# A minibinder for the ZC3H12B nuclease domain

The starting design is a helical minibinder of 67 residues with no reliably predicted position on its target, the RNase NYN domain of the probable human ribonuclease ZC3H12B.

Target sequence: LRPVVIDGSNVAMSHGNKEEFSCRGIQLAVDWFLDKGHKDITVFVPAWRKEQSRPDAPITDQDILRKLEKEKILVFTPSRRVQGRRVVCYDDRFIVKLAFDSDGIIVSNDNYRDLQVEKPEWKKFIEERLLMYSFVNDKFMPPDDPLGRHGPSLEN

Starting binder: SEEIYRLRNRADDAALRLDEAAMIEVADKLVELEESSPDQLSAEDIREIFRTLERLFELIDRLARAQ

Backbone model:
Amino acid sequence: LRPVVIDGSNVAMSHGNKEEFSCRGIQLAVDWFLDKGHKDITVFVPAWRKEQSRPDAPITDQDILRKLEKEKILVFTPSRRVQGRRVVCYDDRFIVKLAFDSDGIIVSNDNYRDLQVEKPEWKKFIEERLLMYSFVNDKFMPPDDPLGRHGPSLEN
Amino acid sequence: SEEIYRLRNRADDAALRLDEAAMIEVADKLVELEESSPDQLSAEDIREIFRTLERLFELIDRLARAQ
Repeated sequence: LRPVVIDGSNVAMSHGNKEEFSCRGIQLAVDWFLDKGHKDITVFVPAWRKEQSRPDAPITDQDILRKLEKEKILVFTPSRRVQGRRVVCYDDRFIVKLAFDSDGIIVSNDNYRDLQVEKPEWKKFIEERLLMYSFVNDKFMPPDDPLGRHGPSLEN
Repeated sequence: SEEIYRLRNRADDAALRLDEAAMIEVADKLVELEESSPDQLSAEDIREIFRTLERLFELIDRLARAQ
């Protein structure tokens, strides 16, 4: 089975209907891959998501983030604040980099088009290895097309 | 890689001593390593850099609030 790299923000916002960062969505996606026998799962989430929920950045079930980090599944992308302003922040390009370097798949509904322009070798990789998905309430649903038209092969 | 292992050990030592200047120095070196040599870093290297940076940033922030 290929390594699985999950765009945590994309999944959490999708489960939260683009209105809140729903950490339960991340757990559901991780559980789906664990139930399929995947052993190499990495979720990236920005570290500032550990901050208290605010009306302009609502987050639910936030304790799931620390739980998954302790299980070595979730890795926070570092950020640092000085006087309330963020001065170090890693963007989501490391989701693509990790998957590319490990010959894995990317779980996200984002095509990463800006990254495809910046690094052409990633364009083919993303086209072949991006696993898009949907949620129906609490059911994580990646593509179930046996012809693979809209999803990568999970097997290596 | 050996350099990430060495930097992680320096980070652990600085954190144990609560040496803020040393922690910032190690964090800066980790950021520079990632930015200047991205093609030389494995997936495990990236995960370790991120875990180390996050630990250092949390402690640096706590020390700043305690003052």

All structures and binding effects here are computed predictions, not measurements. Each variant is made from, and compared with, the best design so far, called the template.

## Helices 2 and 3 of the binder

The predicted outcome of Phe57→Asp, in helix 3, is probably a loss of binding. An aromatic ring gives way to a short acid, but neither design has a dependable placement to explain the effect.

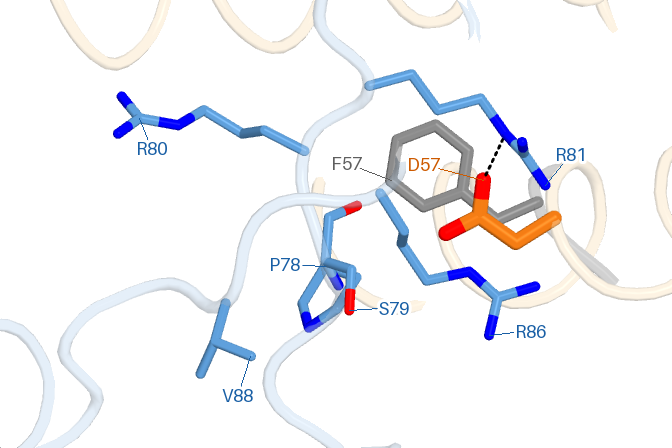
Phe57→Asp near target Pro78, Arg80 and Val88, with the old side chain gray, the new one orange and target residues blue. In every panel, a dashed line is a polar contact in that particular model; the description keeps to bonds found in a majority of the models.

Computationally, the binder carrying Glu32→Asp binds less well than the template. This helix 2 acid shortens but keeps its charge, and there are no trustworthy contacts to interpret.

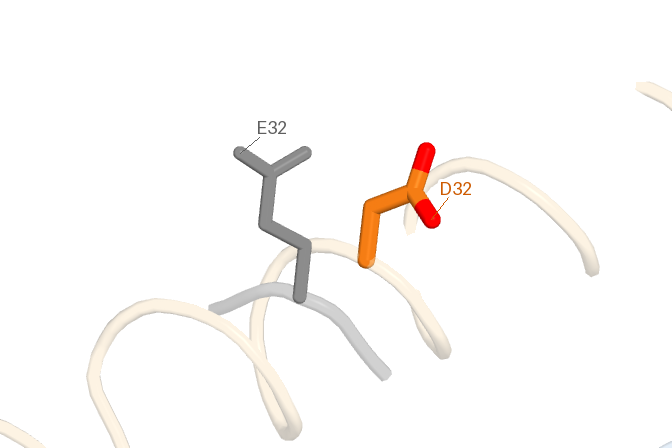
Glu32→Asp, with no target residue close enough to draw.

Ala43→Met, in helix 3, probably leaves the modelled binder holding less tightly. The side chain grows, but the complex remains too uncertain to say why that matters.

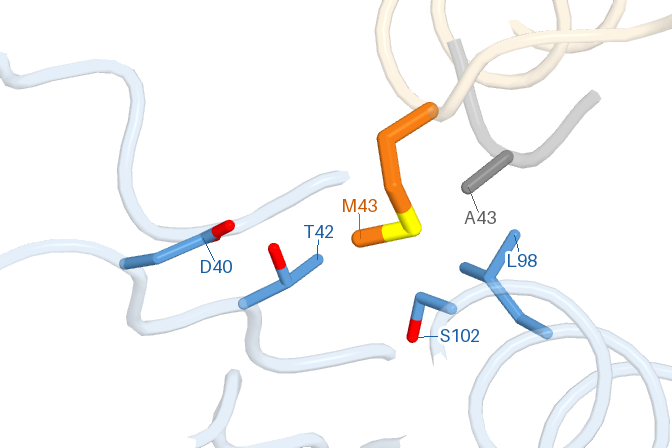
Ala43→Met near target Asp40, Thr42, Leu98 and Ser102.

The Glu32→Asp/Glu34→Val/Glu58→Asp variant's predicted engagement stays about level. Shortening two acids and making another hydrophobic does not settle the binder, and the starting design remains the template.

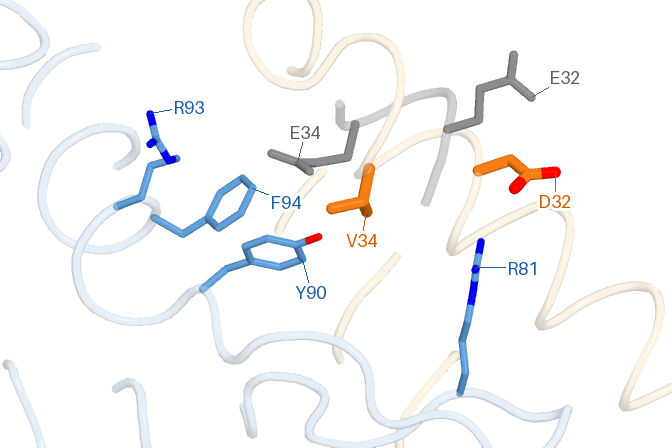
Glu34→Val and Glu32→Asp with target Arg81, Tyr90, Arg93 and Phe94.

Applied to this binder, Glu20→Arg/Asp28→Phe/Ala43→Gly is predicted to be highly beneficial and gives the new template. A defined complex emerges. In helix 2, Phe28 lies against target Val82 and Arg85, whose hydrocarbon portions suit a ring, while Arg20 finds no steady partner. The backbone of Gly43 hydrogen-bonds to target Asp101. Because the mutations arrive together, none can take sole credit.

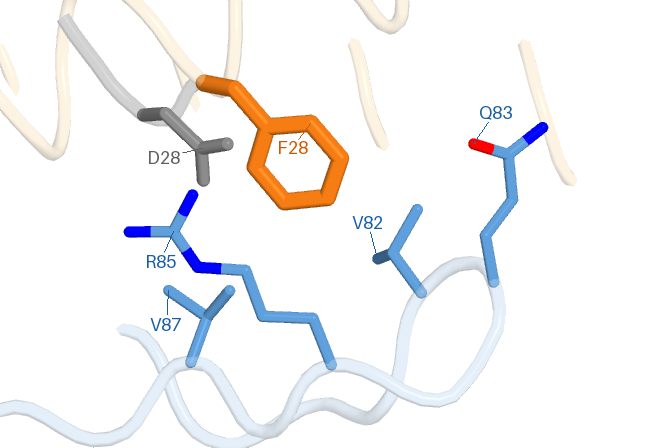
Asp28→Phe near target Val82, Gln83, Arg85 and Val87.

## Around target Arg80 to Val87

For predicted binding, Phe28→Asn/Glu44→Arg/Glu58→Ala is highly detrimental, and the defined placement disappears. The variant removes both the ring and the acid that paired with target Lys50, Arg66 and Arg80. Arg44 might seem a better neighbor for target Asp101 than glutamate, but the effects cannot be separated.

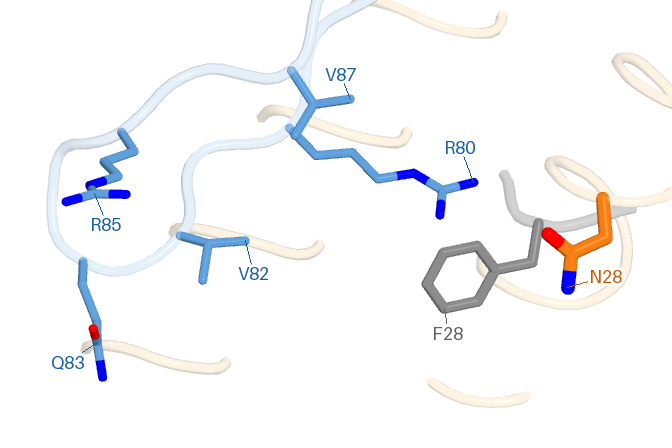
Phe28→Asn near target Arg80, Val82, Arg85 and Val87.

The computed outcome of Val31→Ser is a large loss. Val31, in helix 2, rests on target Val87; with a small polar serine there, the binder has no clear position. This hydrophobic contact appears to be an anchor.

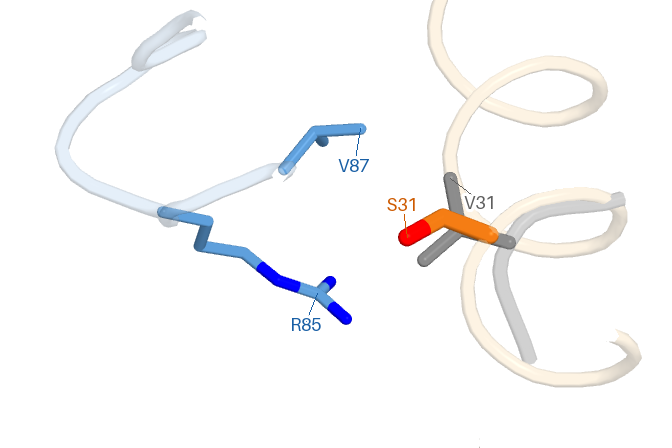
Val31→Ser near target Arg85 and Val87.

Computationally, the binder carrying Phe28→His binds less favorably than the template. Histidine still touches target Val82 and Arg85, and adds contact with Gln83 and a hydrogen bond to the Val82 backbone. Among other shifts, however, binder Ile24 leaves target Val82, and binder Glu35 loses its salt bridge to target Arg85. These losses may outweigh the new bond.

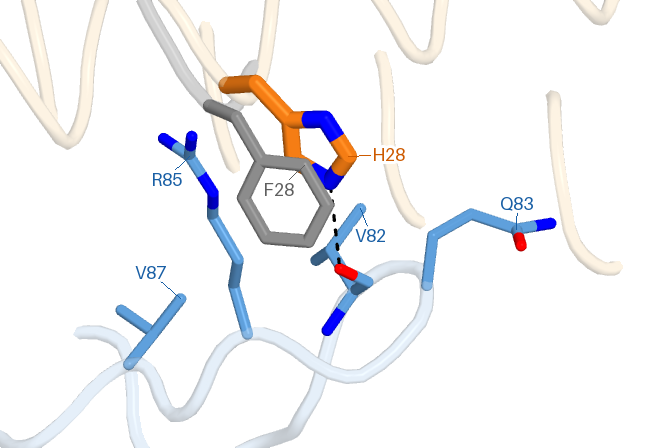
Phe28→His near target Val82, Gln83 and Arg85.

Glu54→Asp is expected to leave the binder holding far less tightly. From helix 3, Glu54 forms salt bridges with target Lys50 and Arg80 and leans on target Phe76. Aspartate keeps the charge but yields no reliable complex, suggesting that reach matters here.

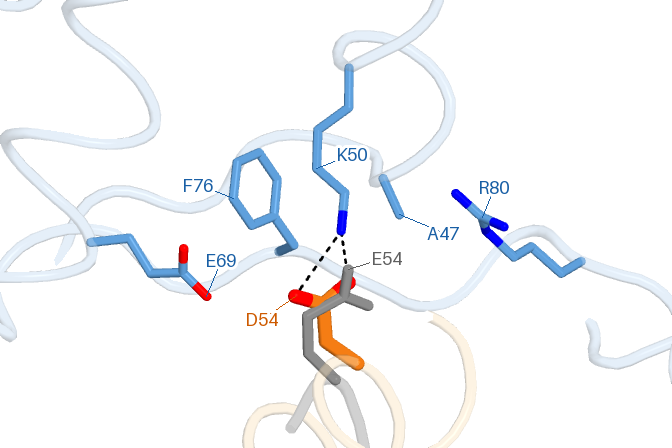
Glu54→Asp near target Lys50, Phe76 and Arg80.

## Along the target helix from Phe94 to Ser102

The Glu44→Phe variant's predicted engagement strengthens slightly, and it becomes the template. Glu44, early in helix 3, touches target Leu98 but sits near the like charge of target Asp101. Phenylalanine contacts both, plus target Ser102, plausibly trading repulsion for packing.

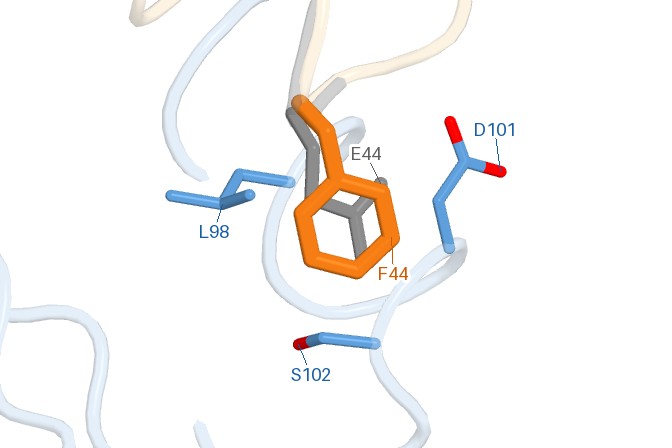
Glu44→Phe near target Leu98, Asp101 and Ser102.

Applied to this template, Asp39→Glu/Phe44→Arg/Glu58→Ala is predicted to be highly detrimental. It lengthens the loop acid paired with target Lys119, removes the new ring, and gives up the salt bridges to target Lys50 and Arg66. The binder's position becomes uncertain, as it did when Arg44 and Ala58 last appeared together, but neither is tested alone.

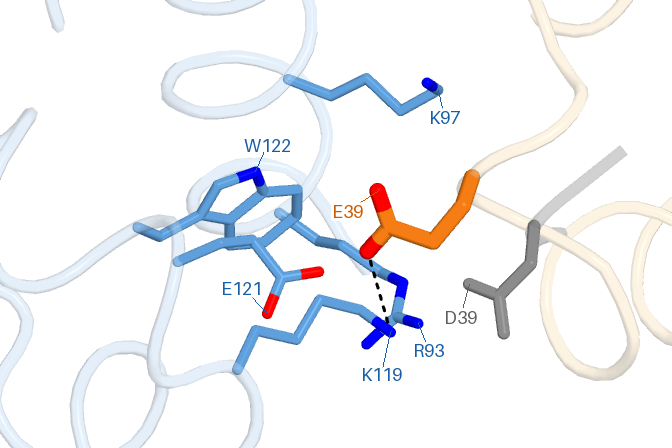
Asp39→Glu near target Arg93, Lys97 and Lys119.

As far as predicted binding goes, Glu34→Val is highly beneficial, and it is carried forward. Both side chains touch target Phe94, but valine is presumably the better partner for a nonpolar ring. Binder Phe50 also gains contact with target Phe44. The same mutation appeared in an earlier, neutral combination, so its benefit may depend on the surrounding sequence or an already seated binder.

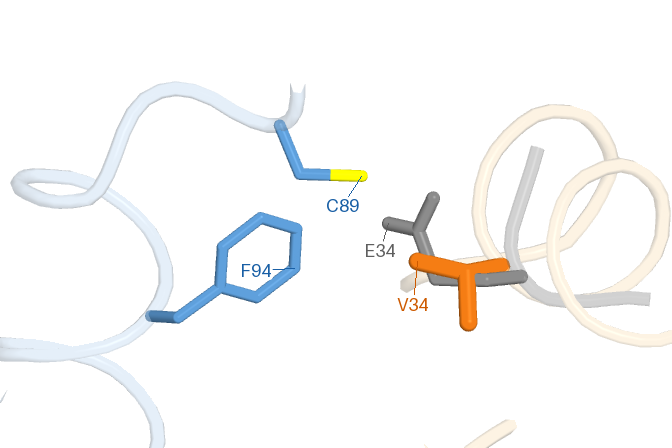
Glu34→Val near target Cys89 and Phe94.

## Helix 3 and the loop before it

The predicted outcome of Glu58→Asp is essentially no change, so the template keeps Glu58. Aspartate retains the salt bridge to target Arg66 and loses the one to target Lys50, but also escapes the like charge of target Glu69. These effects may cancel.

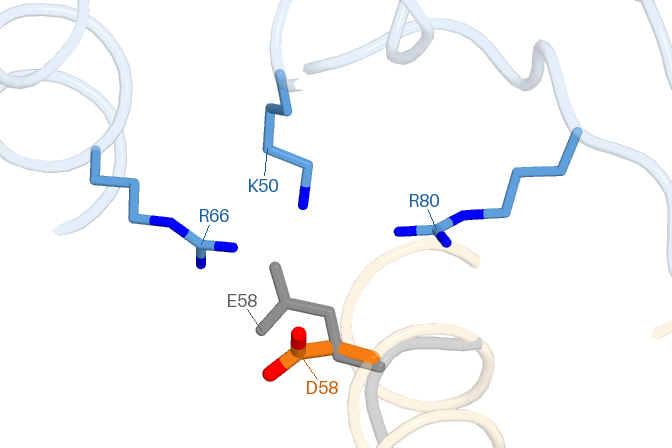
Glu58→Asp near target Lys50, Arg66 and Arg80.

Computationally, the binder carrying Ser42→Tyr binds less well than the template. Ser42, in the loop, only grazes target Lys97 and Asp101, and tyrosine makes no lasting contact. Some packing appears elsewhere, but binder Asp39 loses its salt bridge to target Lys119, and binder Leu41 and Gly43 lose backbone hydrogen bonds to target Lys97 and Asp101, respectively. The bulky ring may displace the loop.

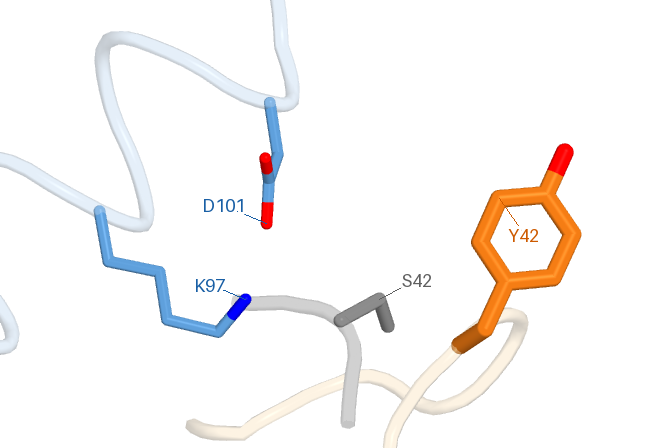
Ser42→Tyr near target Lys97 and Asp101.

Ser42→Thr is expected to leave the binder holding about as tightly, and the template stands. Threonine brushes the same target residues as serine, consistent with a position that tolerates small side chains.

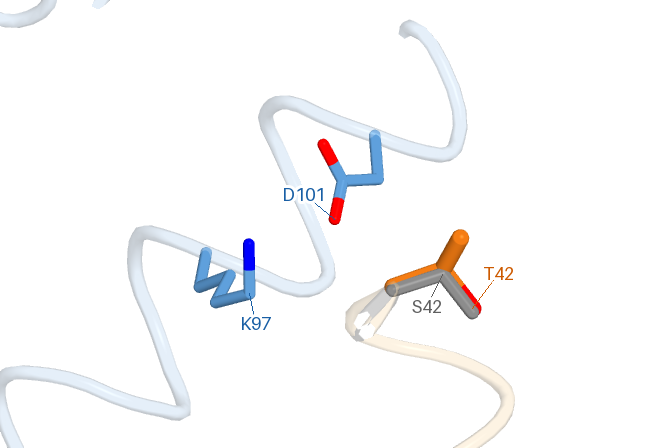
Ser42→Thr near target Lys97 and Asp101.

## The whole interface

The best design carries Glu20→Arg/Asp28→Phe/Glu34→Val/Ala43→Gly/Glu44→Phe. It has a confidently modelled interface and is predicted to bind far better than the starting design.

Final binder: SEEIYRLRNRADDAALRLDRAAMIEVAFKLVELVESSPDQLSGFDIREIFRTLERLFELIDRLARAQ

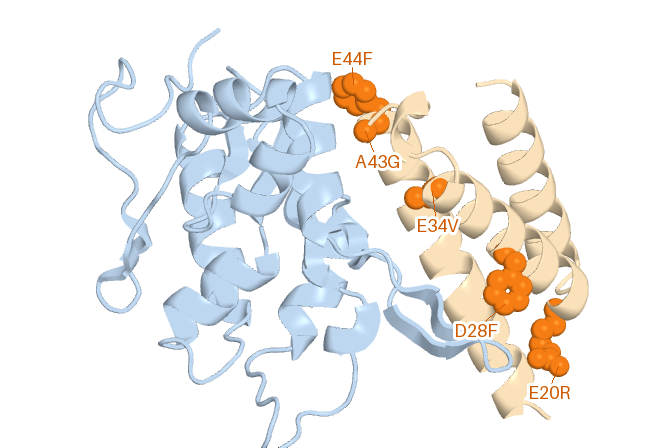
The final complex, with the target pale blue, the binder pale orange and mutated side chains as orange spheres.

The predictions favor a hydrophobic face spanning two binder helices. In helix 2, it places aromatic Phe28 against target Val82 and Arg85, Val31 on target Val87, and Val34 on target Phe94. In helix 3, Phe44 covers target Leu98, Ile46 meets target Phe94, Phe50 nestles among target Phe44, Val75 and Phe94, and Phe57 contacts target Val82 and Val87.

Around this face, they favor complementary charges. Binder Glu54 pairs with target Lys50 and Arg80, and an acid of either length at binder position 58 reaches target Arg66. Binder Glu35, Asp39, Arg47 and Asp61 pair with target Arg85, Lys119, Asp40 and Arg80, respectively.

They disfavor polar replacements at binder positions 28 and 31, a shorter acid at 54, an acid at 34 or, more mildly, at 44, and a bulky residue at 42, where a small side chain appears to preserve the neighboring backbone hydrogen bonds.